Scientist: The target is a DUF2057 domain-containing protein from Shewanella.

Its sequence is: MRTTLFSKILVGASFIISTMTISMTTTAATLKGTETLNVVSINGQAIKTIKPVQLPEGKVLVEVRYQDLFSYRADDNGTWIKSEPLFFILDVATQSDYQISTPELASEADAKRFINNPRIQLSVDGTTPQLLALQNNRQLMAGLLLSHAAK

The starting binder is: NEAEEEEEEIFRKILRLMAGIEILDELEKEAGDDEEARRIIRKMKSELRKELLKYVAKFLRLMDSQ

Colleague: Every structure and every effect on binding we discuss is a computational prediction, not a measurement.

Scientist: What does E8Y+R61G do, with an edit in each of the binder's two helices?

Colleague: Predicted affinity is much lower. In the starting design, binder Glu8 hydrogen-bonds to target His148, while binder Arg61 only grazes target Asn43 and Lys59. The variant cannot be placed reliably on the target. Tyrosine removes the carboxylate and glycine may loosen the second helix, but this pair doesn't separate those effects.

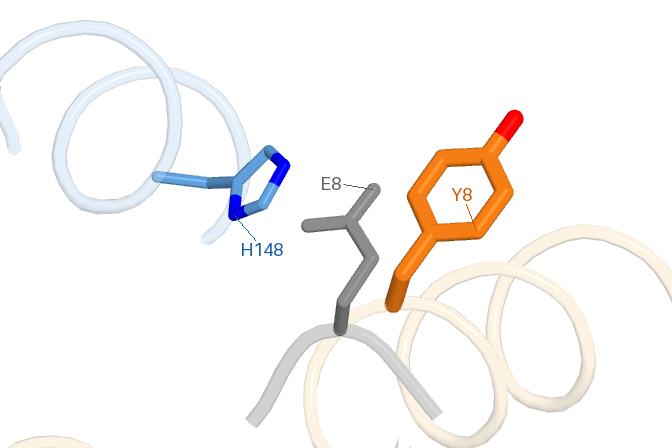
E8Y beside target His148, with the old side chain in gray, the new one in orange and the target residue in blue. In every panel, a dashed line is a polar contact in that particular model; the text counts only contacts that most of the models share.

Scientist: Back on the starting design, how about A57T+R61N, both in the second helix?

Colleague: That also gives much lower predicted affinity, with no trustworthy binding arrangement. Binder Ala57 originally rests against target Asn43, where a branched threonine may be too bulky. The edit at 61 could contribute too.

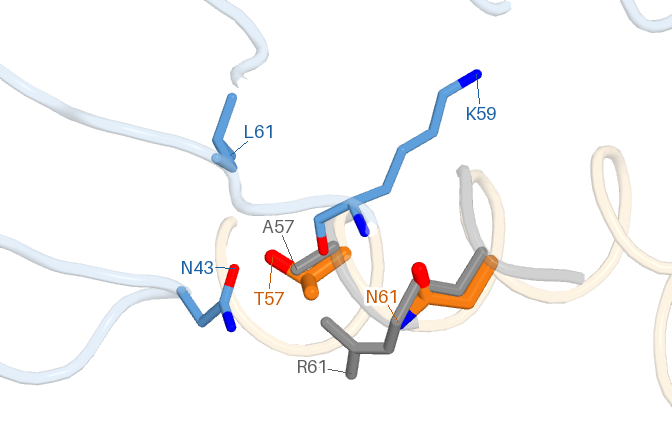
A57T+R61N with target Asn43, Lys59 and Leu61.

Scientist: And E7D+L53T, which shortens a side chain in each helix?

Colleague: Predicted affinity is lower. Binder Glu7 only skims target His148 and Lys151, whereas Asp7 forms a salt bridge with that lysine. But binder Leu53 lies against target Gly44, Leu61 and Phe87, and threonine keeps only Gly44. The lost hydrophobic contact may outweigh the salt bridge, even though binder Val56 gains contact with target Leu140 and binder Ala57 with target Leu61.

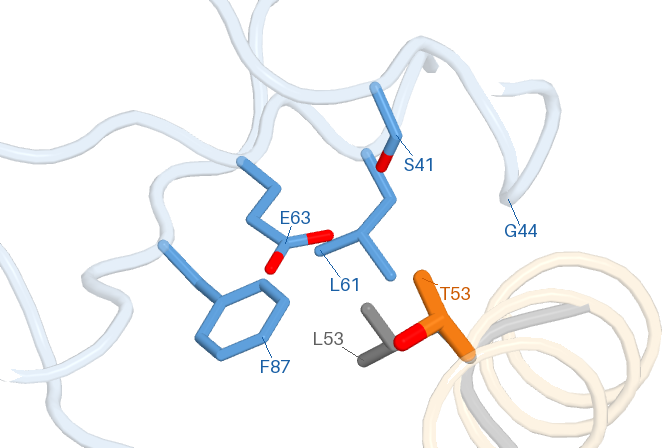
L53T near target Gly44, Leu61 and Phe87, with the old binder overlaid on the new pose.

Scientist: What about F59Y+D64A, toward the end of the second helix?

Colleague: Predicted affinity is higher, making this the best design so far. Binder Tyr59 keeps phenylalanine's contacts with target Leu144 and His148 and adds a hydrogen bond to the histidine. Binder Ala64 still touches target Lys59 but gives up aspartate's salt bridge to it, and binder Met63 loses contact with target Ser147. The new hydrogen bond is a plausible source of the gain, though the edits arrive together. Both carry forward.

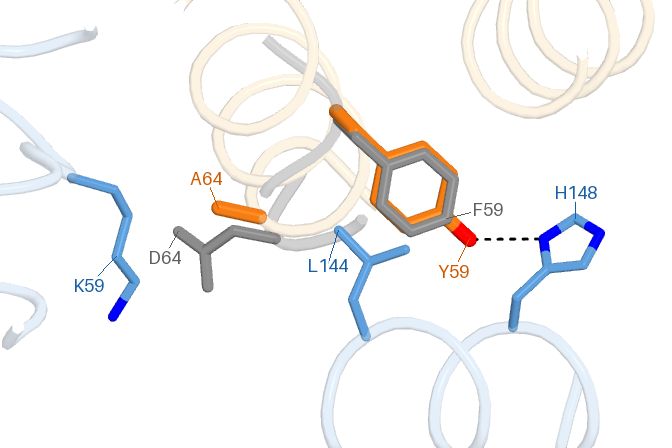
F59Y+D64A with target Lys59, Leu144 and His148.

Scientist: On that design, what happens with K54Y in the second helix?

Colleague: It lowers predicted affinity. Binder Lys54 lies against target Gly44, in a loop. Tyrosine only brushes that glycine and neighboring Asn43, and the binder shifts position. A rigid ring may fit this loop less well than a flexible, positively charged chain.

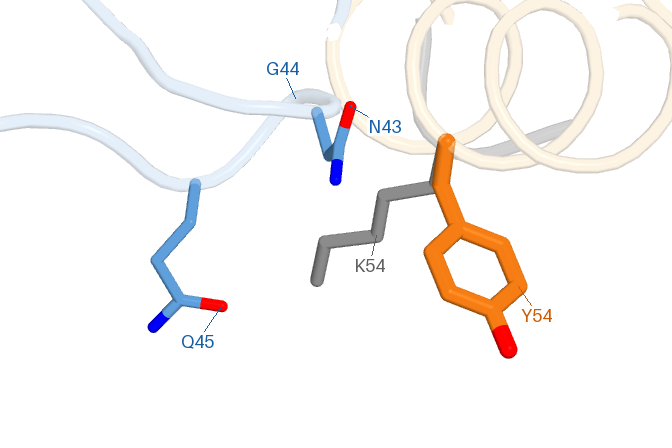
K54Y beside target Asn43, Gly44 and Gln45.

Scientist: How does R49Q, earlier in the same helix, fare?

Colleague: Predicted affinity is much higher. Binder Arg49 has no consistent partner on the target, but Gln49 hydrogen-bonds to target Asn137. The shorter, neutral amide seems well suited to meeting another amide there. Binder Glu7 also gains a hydrogen bond to target His148, so the benefit may extend beyond the edited site. R49Q joins F59Y+D64A in the best design so far.

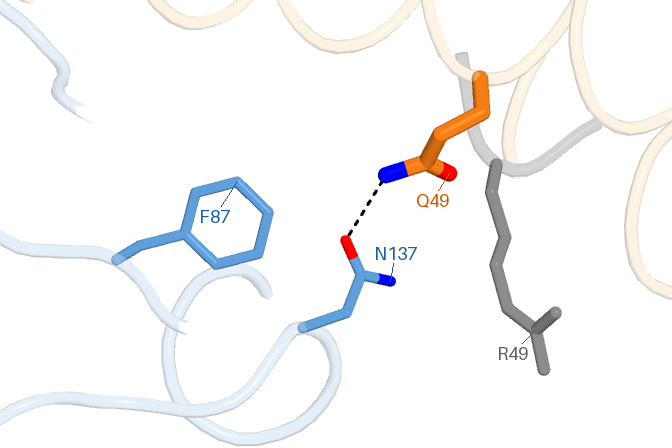
R49Q with target Phe87 and Asn137.

Scientist: Suppose we add K50M+M63R, both in the second helix?

Colleague: The variant has much lower predicted affinity. Beforehand, binder Lys50 has only a glancing contact with target Gly44, and binder Met63 sits against target Lys151. Arginine at 63 would bring like charges together, which could hurt. With no dependable structure for the complex and two edits at once, that remains a guess.

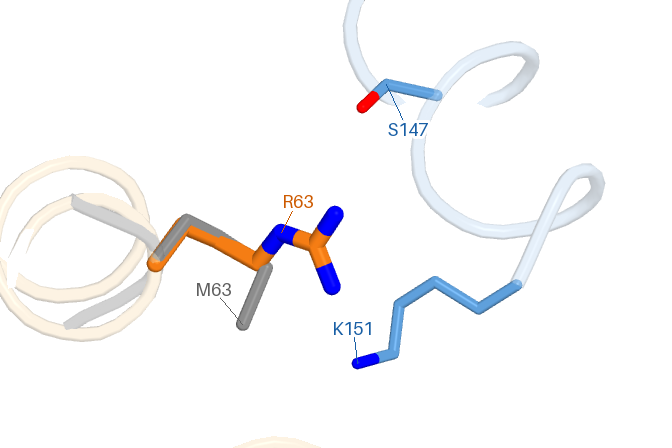
M63R near target Ser147 and Lys151, with the variant overlaid on the earlier design's pose.

Scientist: What about L53N+A57H, roughly a helical turn apart?

Colleague: Predicted affinity is much lower, and the binder's placement is uncertain. In the best design so far, Leu53 contacts target Leu61 and Phe87, and Ala57 contacts target Asn43. The variant puts a polar amide at the hydrophobic site and a large ring where there was a methyl group. Either could disrupt the fit.

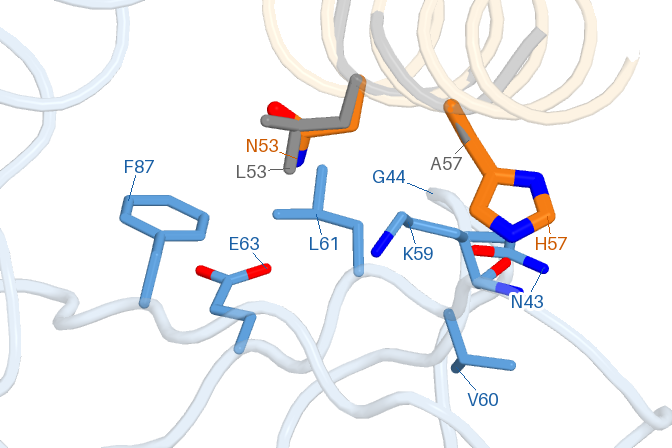
L53N+A57H near target Asn43, Leu61 and Phe87, with the variant superimposed on the earlier design's pose.

Scientist: And K54R, swapping one positive side chain for another?

Colleague: Predicted affinity is about the same, so Lys54 stays in the binder. Arginine only lightly touches target Asn43 and Gly44, much as tyrosine does. Weakening the Gly44 contact therefore seems insufficient to explain K54Y. Charge, flexibility or the shift in position may matter more.

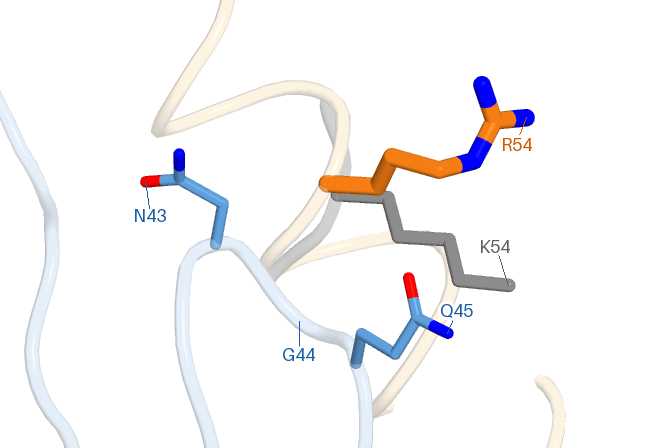
K54R beside target Asn43, Gly44 and Gln45.

Scientist: What does L53N do by itself?

Colleague: It is enough to make predicted affinity much lower. Binder Asn53 hydrogen-bonds to target Glu63 and still touches Phe87, but loses Leu61. Contacts also rearrange elsewhere: target Met141 gains binder Ile14 and Leu15 while losing Leu52 and Val56, binder Met18 reaches target Asn137, and binder Tyr59 no longer rests against target His148. A new hydrogen bond apparently cannot replace leucine's fit against the target's hydrophobic strand residues.

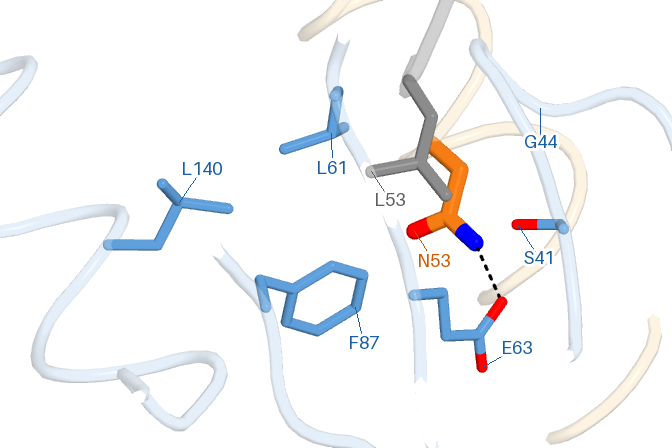
L53N with target Leu61, Glu63 and Phe87.

Scientist: How about the neighboring leucine, in L52N+K54R?

Colleague: There is essentially no change in predicted affinity, and neither edit is kept. Binder Leu52 lies against target Met141, which asparagine hardly reaches, while binder Arg54 maintains contact with target Gly44 here. The same leucine-to-asparagine swap that is costly at 53 is tolerated at 52 in this pair, suggesting that not every hydrophobic contact matters equally.

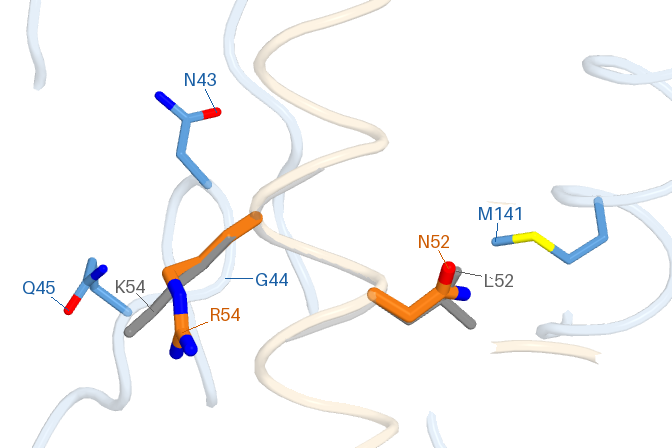
L52N+K54R with target Asn43, Gly44, Gln45 and Met141.

Scientist: What comes of E9R+L53N, which includes a charge reversal in the first helix?

Colleague: Predicted affinity is much lower. Neither glutamate nor arginine at binder position 9 makes a lasting target contact. Binder Asn53 hydrogen-bonds to target Ser41 and Glu63 and retains Phe87, but again loses Leu61. Packing of binder Val56 against target Met141 and binder Tyr59 against target His148 disappears too, despite some new contacts elsewhere. Since L53N alone behaves similarly, it is the likely cause.

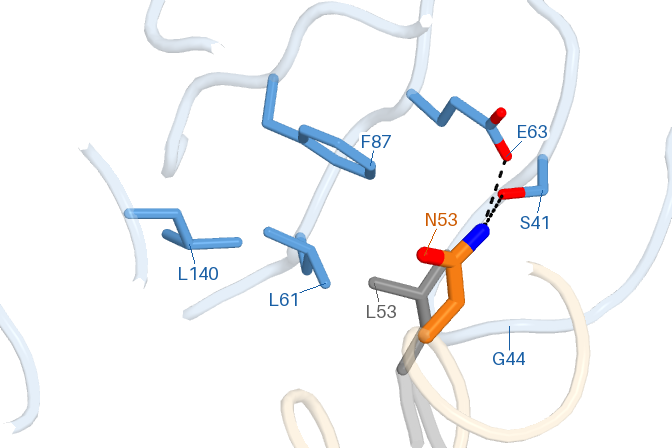
L53N with target Ser41, Leu61, Glu63 and Phe87.

Scientist: And L53T alone, on the best design so far?

Colleague: Much lower predicted affinity results. Binder Thr53 touches target Gly44 in place of Leu61 and Phe87. Binder Ala57 picks up target Leu61, but that does not make up the loss. Threonine is probably too short and too polar to cover this patch.

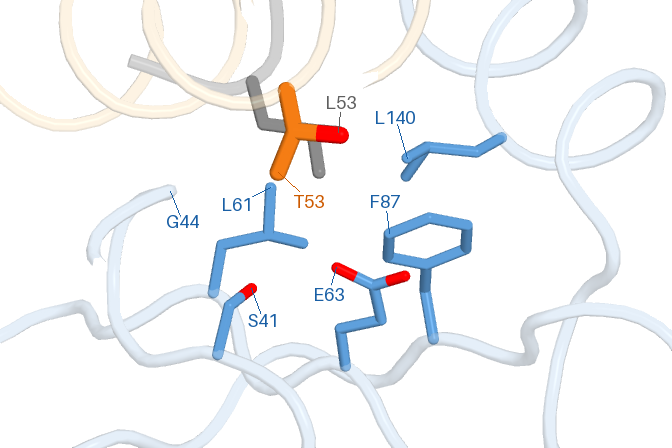
L53T with target Gly44, Leu61 and Phe87.

Scientist: What happens with L52I+L60N, at two other leucines of the second helix?

Colleague: Predicted affinity comes out much lower. Binder Ile52 preserves the contact with target Met141. Binder Leu60, however, nestles against target Ile89, and asparagine only grazes that residue and target Leu144. Binder Glu7 also loses its hold on target His148. Given the tolerance at 52, I suspect the loss of a hydrophobic side chain at 60, although that edit isn't isolated.

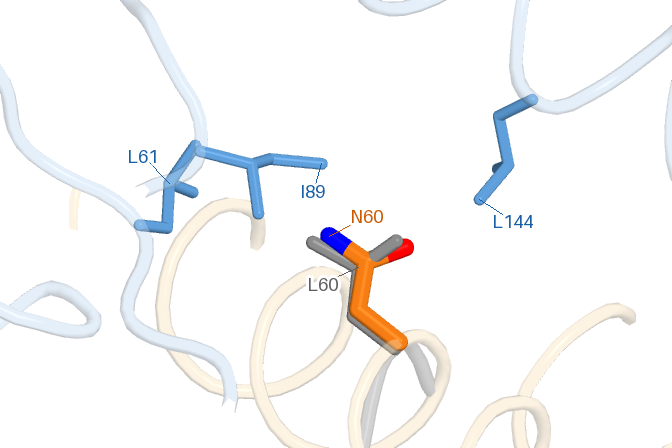
L60N with target Leu61, Ile89 and Leu144.

Scientist: How does L53Y+Y55K turn out, in that same helix?

Colleague: Its predicted affinity is lower. Binder Tyr53 keeps target Phe87, loses Leu61 and hydrogen-bonds to Asn137. Meanwhile binder Gln49 loses its own bond to that asparagine, and binder Glu7 parts from target His148. The ring may preserve some hydrophobic contact while displacing a useful partner. Binder position 55 has no stable target contact with either side chain, though an indirect effect is possible.

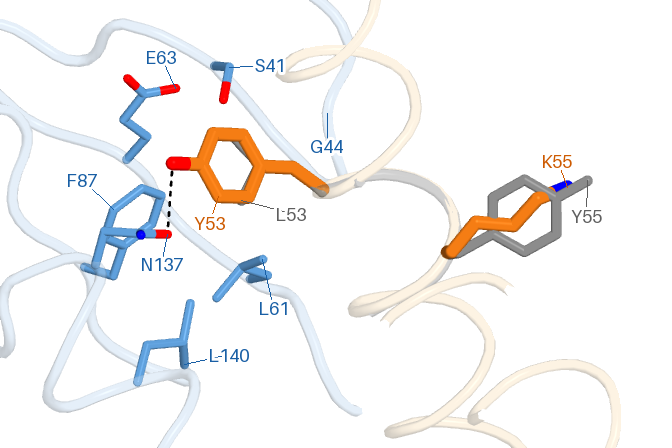
L53Y+Y55K with target Leu61, Phe87 and Asn137.

Scientist: What if we revisit position 59 with Y59L?

Colleague: Predicted affinity is lower. Binder Leu59 still meets target Leu144, but loses both tyrosine's packing against target His148 and its hydrogen bond. Hydrophobicity alone seems to do only part of the job, while an aromatic ring with a hydroxyl serves both partners.

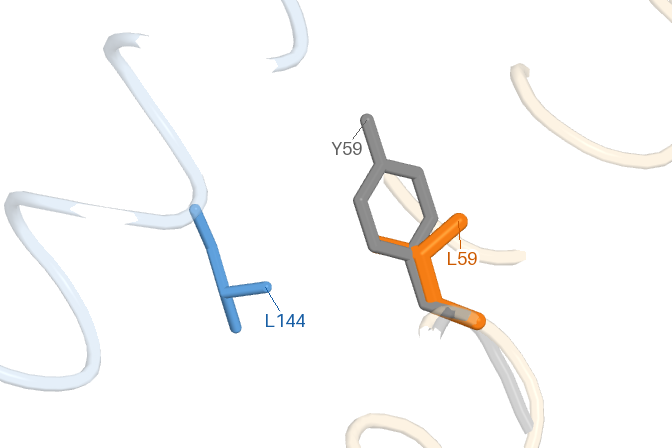
Y59L beside target Leu144, with the old binder overlaid on the new pose.

Scientist: And E8Y on its own, in the first helix?

Colleague: Predicted affinity is much lower, and no reliable complex emerges. Binder Glu8 hydrogen-bonds to target His148, and a bulky, neutral tyrosine presumably cannot reproduce that interaction. This edit could account for the E8Y+R61G result, though that doesn't show R61G to be harmless.

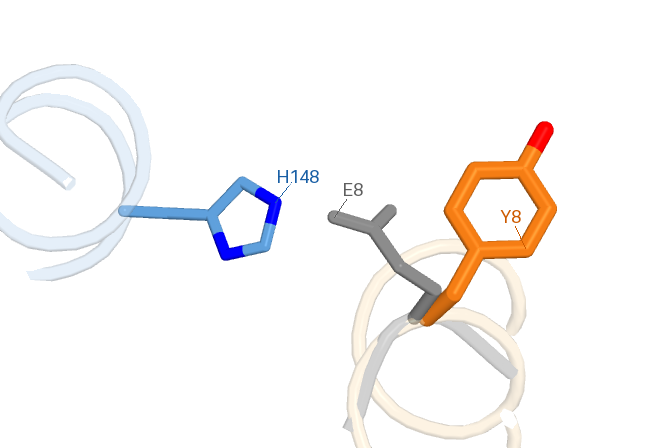
E8Y beside target His148, with the variant superimposed on the earlier design's pose.

Scientist: Further along that helix, what does M18E do?

Colleague: It makes predicted affinity much lower. Binder Met18 rests against target Met141. With glutamate, the binder adopts a different arrangement, in which Glu18 touches target Leu144 and hydrogen-bonds to target His148. A charge is probably unwelcome at the original hydrophobic site, so the new bond comes at the expense of the earlier fit.

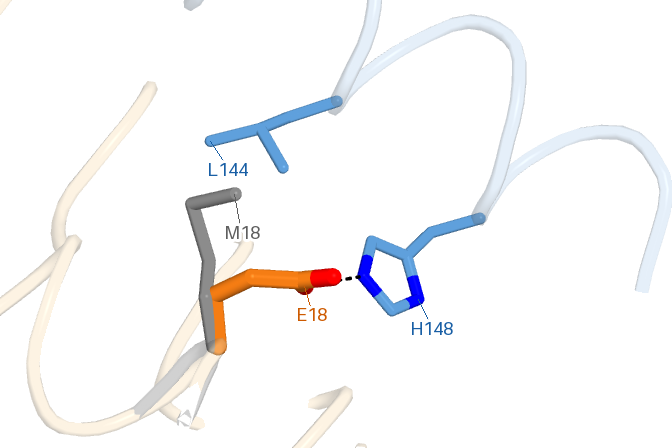
M18E with target Leu144 and His148, with the old binder overlaid on the new pose.

Scientist: What about A57V, in the second helix?

Colleague: Predicted affinity is much lower. Binder Val57 keeps alanine's contact with target Asn43 and adds Leu61, and binder Leu60 gains target Leu144. But binder Leu53 loses target Leu61, binder Lys54 loses target Gly44, and binder Ile14 loses target Leu144. Valine seems to act as a wedge, which would also fit the results for the pairs containing threonine or histidine here.

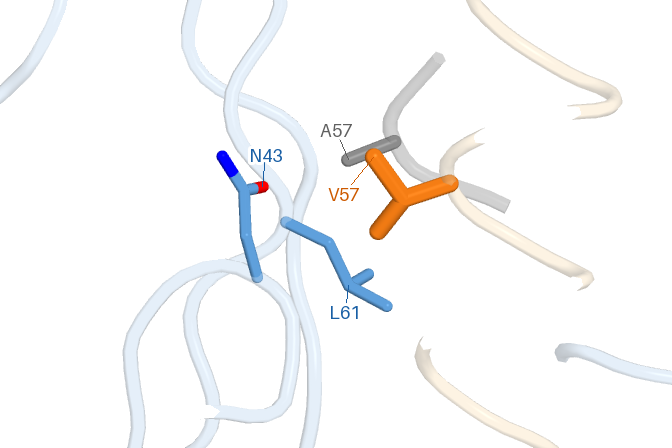
A57V with target Asn43 and Leu61.

Scientist: Which design is best overall?

Colleague: The one carrying R49Q+F59Y+D64A. Its predicted affinity is much higher than the starting design's, and its interface is modelled with confidence.

Its sequence is: NEAEEEEEEIFRKILRLMAGIEILDELEKEAGDDEEARRIIRKMKSELQKELLKYVAKYLRLMASQ

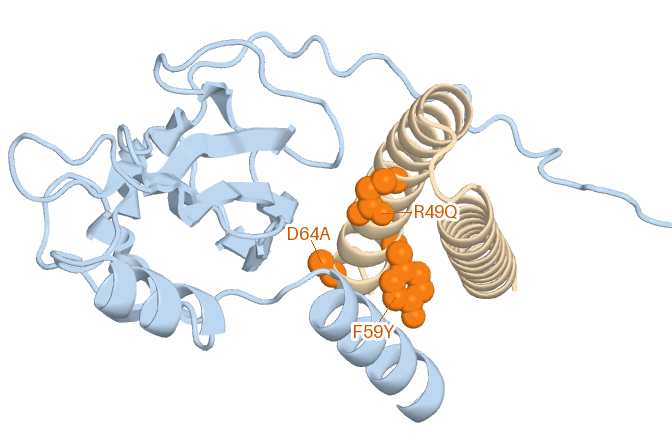
The whole final complex, with the target in pale blue, the binder in pale orange and the R49Q+F59Y+D64A side chains as orange spheres.

Scientist: So what does this target want from a binder?

Colleague: The predictions favor a hydrophobic center flanked by well-placed hydrogen bonds. Binder Leu53 covers target Leu61 and Phe87 better than the asparagine, threonine or tyrosine alternatives. Binder Met18 and probably Leu60 should stay hydrophobic, facing target Met141 and Ile89 respectively, and position 57 should stay as small as alanine. Binder Phe11, Ile14 and Val56 also line the interface, though no edit tests them.

Around that center, the predictions favor binder Gln49 for target Asn137, and binder Glu8 and Tyr59 for target His148, supported by binder Glu7. Binder position 54 accepts lysine or arginine, 52 appears tolerant, and the salt bridge at 64 can be given up, at least alongside F59Y.

They disfavor small polar side chains at binder position 53 and probably 60, a negative charge at 18, extra bulk at 57, and tyrosine at 8 or 54. In these models, a new hydrogen bond does not pay for disrupting the hydrophobic center.